Side-chain swaps in a minibinder for an SMI1/KNR4 family protein

The target is a bacterial SMI1/KNR4 family protein, or possibly one domain of it: MLENTFSDDEAAITPADLDLLESAIGKKLPTPFRNHYLKYNGGVPERTYWVGDDFDEPLEVAAFKPIAGADSTVLSTYQLMLKKQVLPAHLLPFANDWGGNFFCLNLDTEAVSYFTTDSFDSDLSPEENQAQSEKLVCSNFLRFVQGLIDEEDLDEE

The starting design is a 75-residue minibinder: MSKRYKTEEEIKAAIDRFPSGLLQAKFVDYFSATRAQKAKMLEHYRASIPRYKDKKIRAEYEAVFDNLERLLYGL

Co-folded model of the target and the binder:
């Protein structure tokens, strides 16, 4: 599979920008995540669909969030979602689909999870809502980025 | 909840006041998006409304979406 390239990314960042993010979140970022963002600061992947047996329909990535250089960043989104008790502390949102759902890096396991923002139940605790809204996508960030496929390659299954 | 907002700035302020973070999550990137992107986002957001279990949250979403669609399409 060819490398997944990105367009419409923001201005290039430095290792210092990633070090600041790590300091702000209190966790180290996986090397593949750091290396990706040093090459592409956000943007739109060329291949955008994730297909997995655990999902009834393909997931579509609309865009990756930048680390810096924009009003809305990985860090600003993370901080807002923690403040509003939408995301748990272990999920770092790095991308969205078109429905306002998140693709997140699990800061504890290095896995990628999909987090839906439309399954909320006001009768449940924040923790219960967070648990029911998260679904594992794959084991790590590099596998996620390289595993995205083109719309033309979607199979009927 | 048939309140009509005159500007996107008013709607953004209203979203910021909702006690649930769900509207903020949906709209993190909406107000800085292009017109074409906003149209695509609203289409997906509207389609997601039947999934909301909470009737009050669903009604809040519908009111917001009605206003945003009206502003986007000049209704």
């Amino acid at each position: 599979m060819l490398e997944n390239t990105f367009s419409d990314d923001e201005a290039a960042i430095t290792p210092a920008d990633l070090d600041l993010l790590e300091s702000a979140i209190g966790k180290k970022l996986p090397t593949p995540f750091r290396n990706h963002y040093l090459k592409y600061n956000g943007g739109v992947p060329e291949r955008t669909y994730w297909v997995g047996d655990d999902f009834d329909e393909p997931l579509e990535v609309a865009a990756f969030k930048p680390i810096a250089g924009a009003d809305s960043t990985v860090l600003s989104t993370y901080q807002l979602m923690l403040k509003k008790q939408v995301l748990p502390a272990h999920l770092l949102p790095f991308a969205n689909d078109w429905g306002g759902n998140f693709f997140c890096l699990n800061l504890d396991t290095e896995a990628v999870s999909y987090f839906t923002t439309d399954s909320f139940d006001s009768d449940l605790s924040p923790e219960e809502n967070q648990a029911q809204s998260e679904k594992l996508v794959c084991s790590n960030f590099l596998r996620f980025v390289q595993g995205l496929i083109d719309e033309e390659d979607l199979d009927e299954e | 909840m048939s309140k009509r907002y005159k500007t996107e700035e008013e709607i953004k302020a209203a979203i910021d006041r909702f006690p649930s973070g769900l509207l903020q999550a949906k709209f993190v990137d909406y107000f800085s998006a292009t017109r074409a992107q906003k149209a695509k986002m609203l289409e997906h957001y509207r389609a997601s409304i039947p999934r909301y279990k909470d009737k009050k949250i669903r009604a809040e979403y519908e009111a917001v979406f009605d206003n945003l669609e009206r502003l986007l399409y000049g209704l």

The binder's second helix lies across target residues Met81, Phe102 and Thr117, with the target's Lys65 and Lys84 nearby. Its third helix meets a target loop carrying Trp98 and Gly99, and the binder loop that follows reaches the target's Asp118 and Ser122.

All structures and outcomes here are computational: a prediction, not an assay, decides each result. Each candidate makes one swap in the parent, the best design so far, and only an improvement is carried forward.

1. Problem: Would the A25V candidate be predicted to bind better or worse than the parent? Solution: Worse. Ala25, in the binder's second helix, rests against the target's Met81, Phe102 and Thr117. Valine keeps these partners and adds target Val86, but binder Gln24 loses touch with target Lys84. The branched side chain may nudge its neighbour out of place.

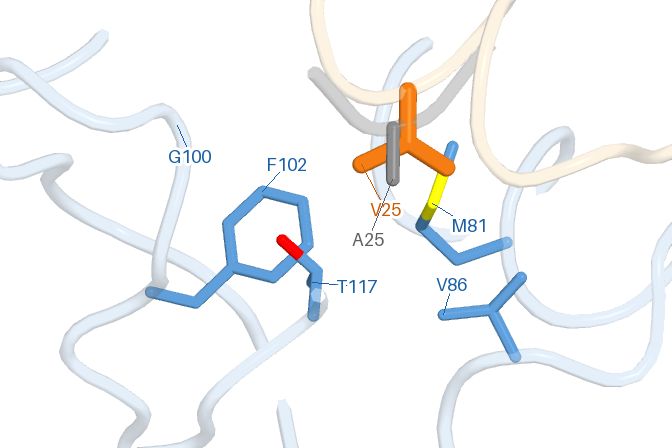
The A25V swap, with the old side chain in gray, the new one in orange, and target residues including Met81, Val86, Phe102 and Thr117 in blue. Dashes in these pictures mark polar contacts in a single prediction; only those that persist from model to model count as bonds in the text.

2. Problem: Is D54T a swap I'd regret ordering, going by predicted binding? Solution: Not really; modelled binding is about the same. Binder loop residue Asp54 hydrogen bonds to target Ser122, which threonine only grazes. That bond seems dispensable in this parent.

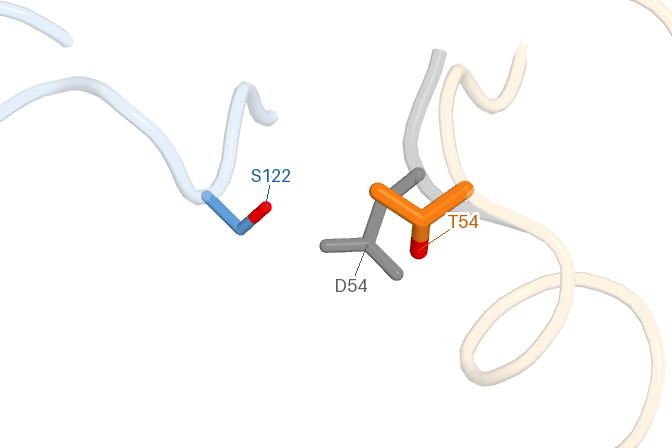
The D54T swap beside target Ser122.

3. Problem: Is the M41L candidate predicted to be a poorer binder than the parent? Solution: Yes, a poorer one. Met41, in the binder's third helix, lies against target Trp98, and so does leucine. The contacts don't explain the drop, though flexible methionine may fit the broad indole ring better than a branched chain does.

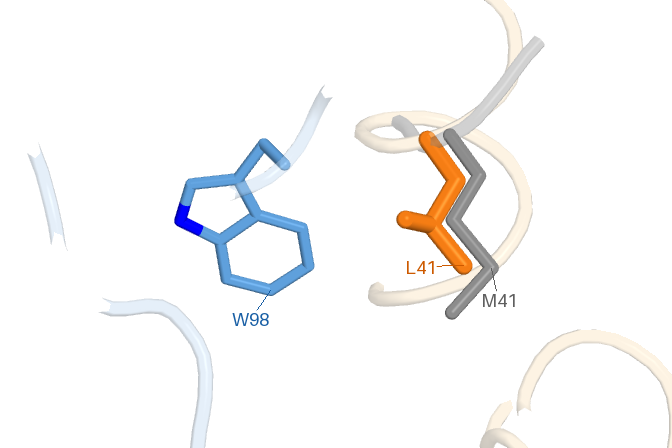
The M41L swap beside target Trp98.

4. Problem: Should we expect Y45Q to bind better or worse than the parent? Solution: Neither; the prediction is about level. Tyr45, in the binder's third helix, sits against target Gly99. Glutamine preserves that contact, while binder Gln24 picks up target Leu80. The aromatic ring appears to be optional here.

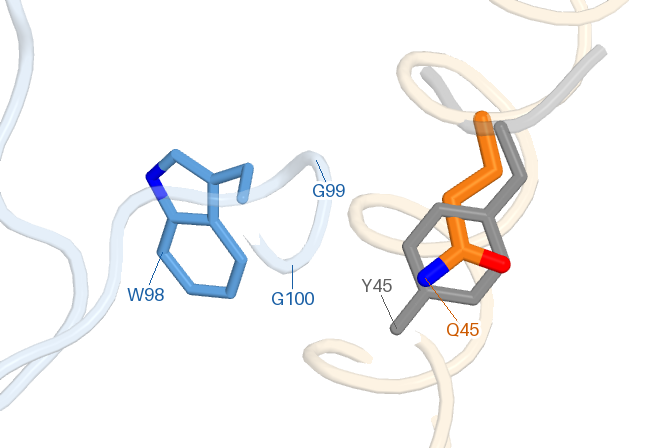
The Y45Q swap near target Trp98, Gly99 and Gly100.

5. Problem: Would the binding prediction make me regret ordering V28Q? Solution: No, predicted binding improves. Val28, in the binder's second helix, only skims the target. The longer glutamine hydrogen bonds to target Lys65 and leans on Phe102, plausibly suiting a patch that mixes polar and aromatic groups. Binder Lys26 also gains a hydrogen bond to target Asn101 and a salt bridge to Asp118, and binder Ser48 bonds to that same aspartate. Binder Asp29 loses its bond to target Ser72. The benefit may be spread across several contacts, and V28Q joins the parent.

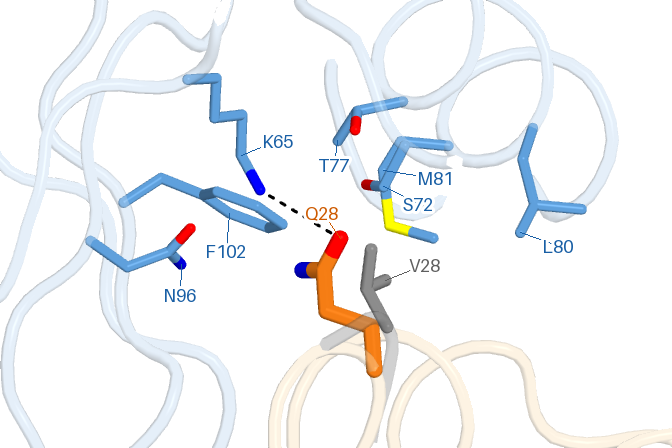
The V28Q swap among target residues including Lys65, Ser72, Met81 and Phe102.

6. Problem: Does Y52K make a poorer binder in the prediction? Solution: Yes, it does. Binder loop residue Tyr52 hydrogen bonds to the backbone of target Thr117 and rests on Asp118. Lysine trades these contacts for a salt bridge to Asp118, while binder Ser48 and Arg51 both let go of that aspartate. Binder Gln28 gains contacts with target Ser72 and Thr77, but the additions apparently cannot replace the network around the tyrosine.

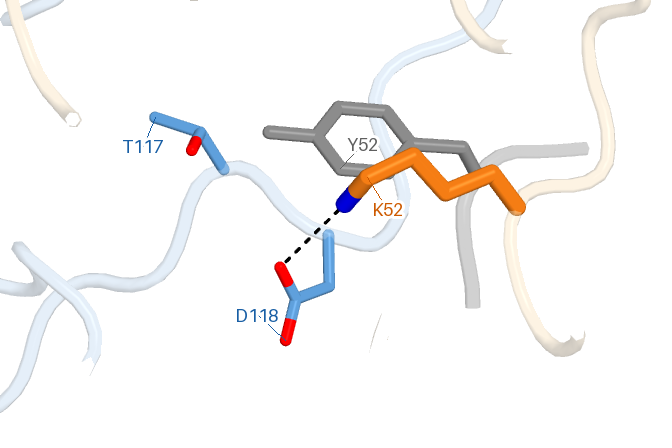
The Y52K swap beside target Thr117 and Asp118.

7. Problem: Would Y45K raise or lower predicted binding? Solution: It lowers it. Where binder Tyr45 touches target Gly99, lysine hydrogen bonds to the glycine's backbone. Meanwhile binder Lys26 loses its own bond to that backbone and its contact with target Gly100. Since neutral glutamine is tolerated at position 45 in the earlier parent, competition between the lysines is a likelier cause than the missing ring.

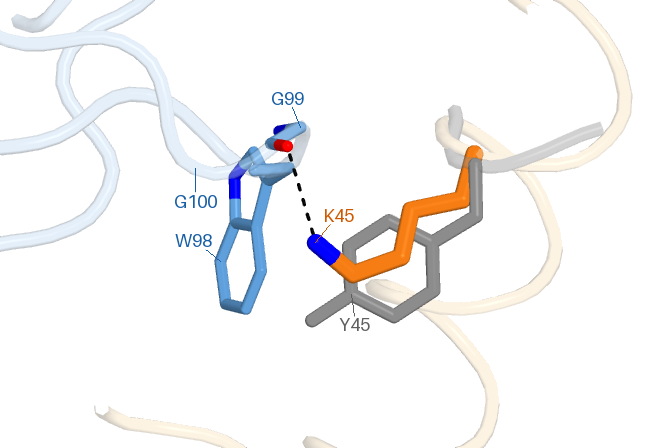
The Y45K swap near target Trp98, Gly99 and Gly100.

8. Problem: Is D54H an order I'd regret, as far as modelled binding goes? Solution: Probably; predicted binding gets far worse. In this parent, binder Asp54 hydrogen bonds to both the side chain and backbone of target Ser122, despite the nearby negative charge of target Asp121. Histidine touches the serine but makes neither bond. Binder Lys26 also loses target Gly100 and Asn101, and binder Ser48 loses target Asp118. With threonine tolerated earlier, the bulky ring may share the blame, or the bonds may matter more now.

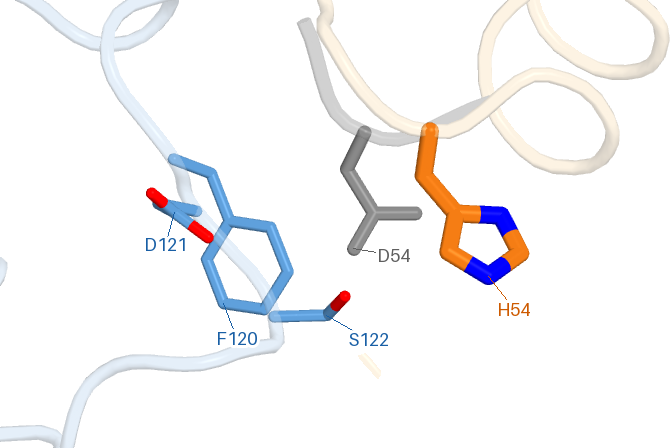
The D54H swap beside target Phe120, Asp121 and Ser122.

9. Problem: Is the L22V candidate expected to bind more poorly than the parent? Solution: No, it is predicted to bind better. Leu22, in the binder's second helix, touches target Val86, Thr117 and Phe120, and valine keeps only the latter two. Binder Asp16 gains a backbone hydrogen bond with target Lys84, and binder Tyr52 settles against target Thr117, bonding to its side chain instead of its backbone. The binder's Lys26 and Ser48 lose contacts with target Gly100 and Asp118, respectively. A smaller residue may let the helix seat more comfortably, and L22V is carried forward.

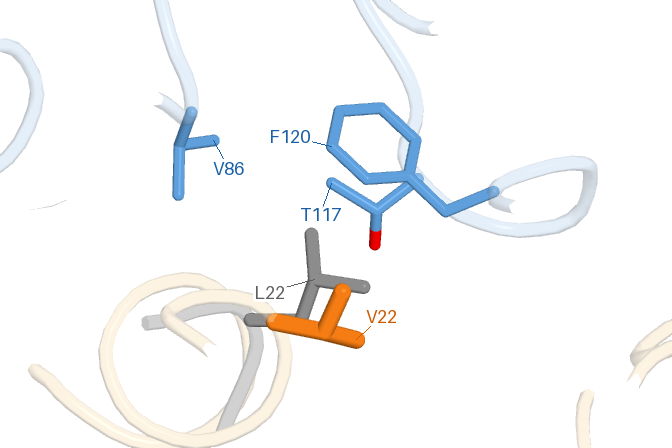
The L22V swap among target Val86, Thr117 and Phe120.

10. Problem: Would Q28A be modelled as binding better or worse than the parent? Solution: Worse. Binder Gln28 now has target Phe102 as its only steady partner, and alanine has none. Binder Tyr52 also stops resting on target Thr117. The short methyl group presumably cannot span the gap, though it is unclear which loss matters.

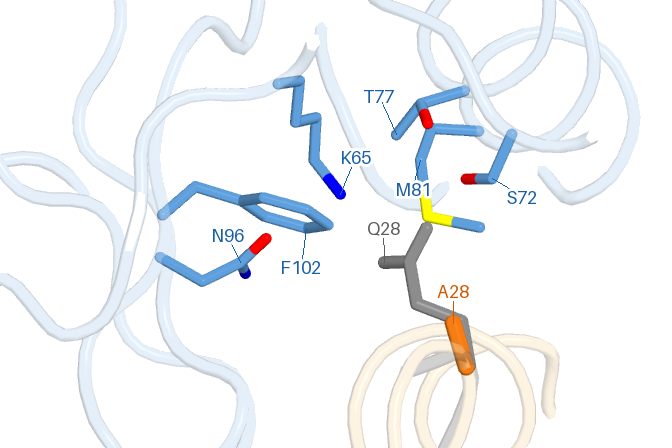
The Q28A swap near target residues including Lys65, Asn96 and Phe102.

11. Problem: On predicted binding, would I be sorry to have ordered G21E? Solution: Probably; the prediction gets worse. Gly21, in the binder's second helix, hardly reaches target Lys84 and Val86. Glutamate forms a salt bridge with Lys84, and binder Gln24 bonds to it too, but binder Asp16 loses its bond there. Binder Lys26 trades target Asn101 for Thr117, and binder Tyr52 shifts its bond to that threonine's backbone. The rearrangement may cost more than the charge pair returns.

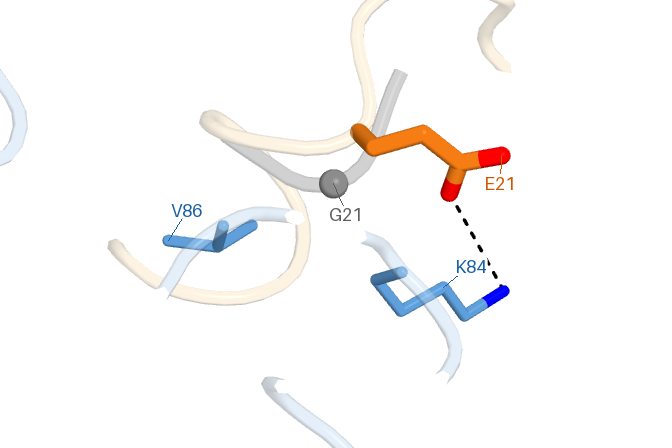
The G21E swap beside target Lys84 and Val86.

12. Problem: Is K26Y computed to be a poorer binder than the parent? Solution: Yes, far poorer. From the binder's second helix, Lys26 hydrogen bonds to the backbone of target Gly99 and to Asn101. Tyrosine lies against Gly99 and Gly100 without either bond. Binder Gln37 also loses target Trp98, and binder Tyr52 loses its bond to target Thr117. A slender chain tipped with a charged hydrogen bond donor seems to suit this spot much better than a rigid ring.

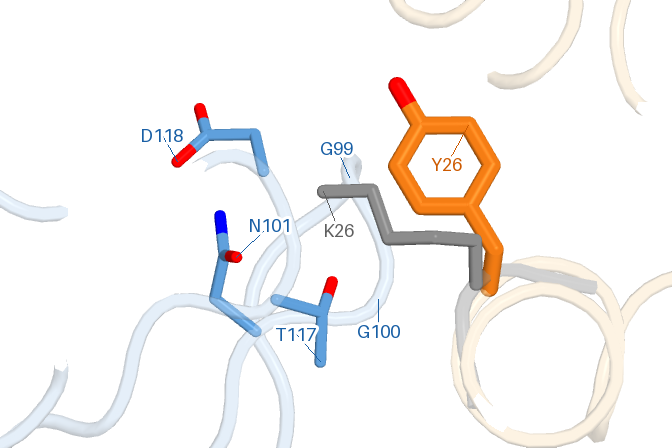
The K26Y swap among target residues including Gly99, Gly100 and Asn101.

13. Problem: Does F18P strengthen or weaken predicted binding? Solution: Neither; it stays about the same. Phe18 sits in a binder loop and merely brushes target Lys84, as does proline. Nearby, binder Asp16 gains a salt bridge to Lys84 while binder Gln24 moves from that lysine to target Leu80. Position 18 appears peripheral.

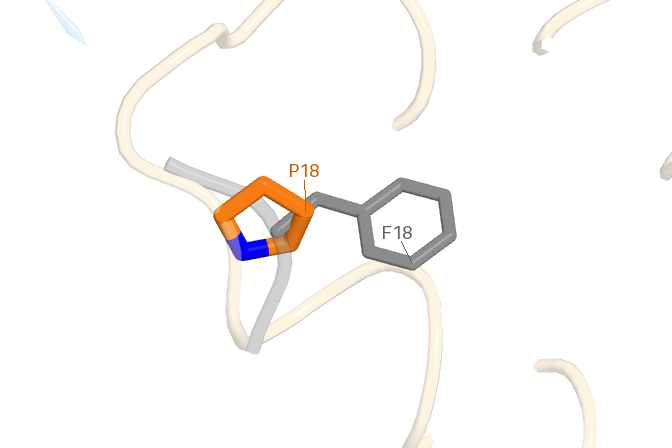
The F18P swap, with no target residue close enough to be drawn.

14. Problem: Is V22G something the binding prediction would have me regret? Solution: Not really; expected binding is essentially unchanged. Binder Val22 nestles against target Thr117 and Phe120. Glycine gives up that packing but makes a backbone hydrogen bond with Thr117, which may compensate. As with the move from leucine to valine, bulk seems unnecessary here.

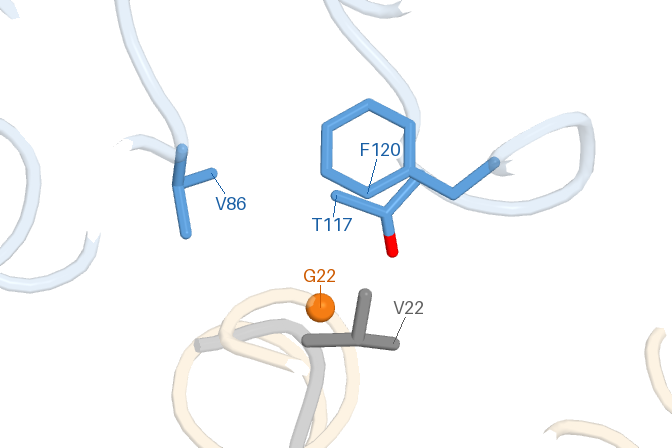
The V22G swap near target Val86, Thr117 and Phe120.

15. Problem: Is the A25F candidate a poorer binder as modelled? Solution: No, a roughly equivalent one. Phenylalanine keeps binder Ala25's contacts with target Met81 and Phe102 and adds Leu80, Lys84 and Val86. However, binder Asp16 and Gln24 lose target Lys84, and binder Gln28 loses target Phe102. The ring seems to take over surface that its neighbours already use.

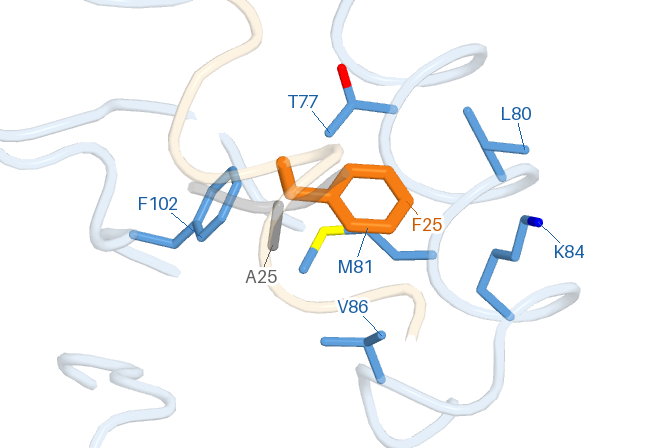
The A25F swap among target residues including Leu80, Met81, Lys84, Val86 and Phe102.

16. Problem: Would Q28P be predicted to bind better or worse than the parent? Solution: Neither; about the same. Proline gives up binder Gln28's contact with target Phe102 and finds no lasting replacement. Alanine loses that contact too and fares worse, so Phe102 alone cannot account for both results. Proline usually strains a helix, and the contacts don't explain why it is tolerated.

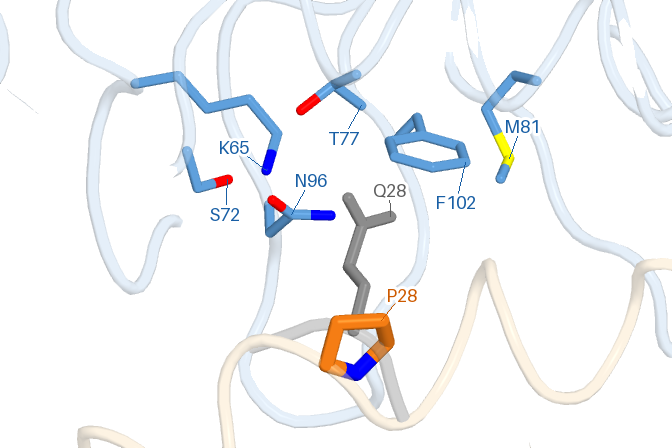
The Q28P swap near target residues including Lys65, Met81 and Phe102.

17. Problem: Would I regret ordering M41V, judging by computed binding? Solution: Probably; the prediction is far worse. Like binder Met41, valine touches target Trp98. Binder Tyr52 loses its hold on target Thr117, although new contacts appear elsewhere, including binder Asp29 with target Ser72. Together with the leucine result, this suggests that the tryptophan favors methionine's long, unbranched chain. Valine is also less at home in a helix.

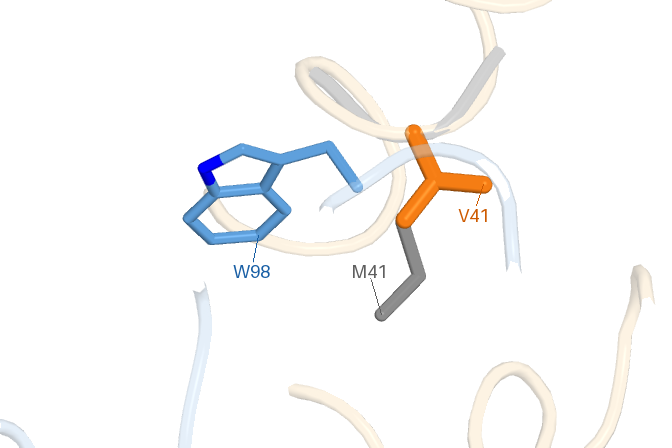
The M41V swap beside target Trp98.

18. Problem: Is A25V, made in the current parent, predicted to be a poorer binder? Solution: No, an equivalent one. Valine adds target Leu80 and Val86 to binder Ala25's contacts with Met81 and Phe102. Among other shifts, binder Asp16 loses target Lys84 and binder Gln28 loses target Phe102. Binder Gln24 now hydrogen bonds to Lys84 instead of losing it, which may be why the same swap hurts the starting design but is neutral here.

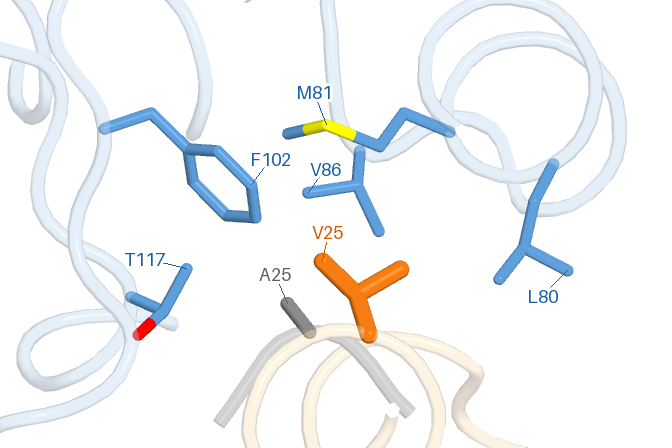
The A25V swap among target Leu80, Met81, Val86, Phe102 and Thr117.

The best design in the series carries V28Q and L22V. Its interface is modelled with confidence, and it is predicted to bind far better than the start: MSKRYKTEEEIKAAIDRFPSGVLQAKFQDYFSATRAQKAKMLEHYRASIPRYKDKKIRAEYEAVFDNLERLLYGL

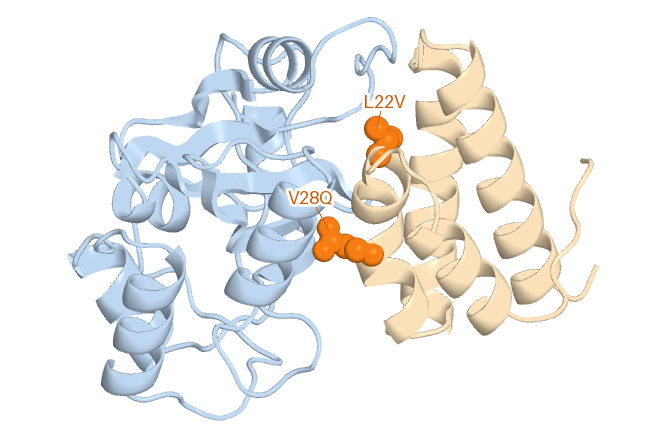
The whole final complex, with the target in pale blue, the binder in pale orange, and the side chains from L22V and V28Q as orange spheres.

So what does this target want? The predictions favor a binder with lysine at 26, bonding to the target's Gly99 backbone and Asn101, and methionine at 41 against target Trp98, flanked by binder Gln37, Lys40 and His44. In the binder loop, they favor tyrosine at 52 for target Thr117 and Asp118, and a small polar residue at 54 for target Ser122. Salt bridges from binder Asp29 and Lys40 to target Lys65 and Glu60, respectively, add to the modelled interface, though no swap tests them.

Along the binder's second helix, glutamine at 28 beats valine and alanine, although proline matches it. Valine at 22 beats leucine, with glycine doing about as well, and alanine is enough at 25. The predictions argue against a bulky ring at 26 or 54, a branched chain at 41, lysine at 45 or 52, and glutamate at 21. Several of those swaps make an attractive new contact while existing ones disappear, so weigh each addition against what its neighbours give up.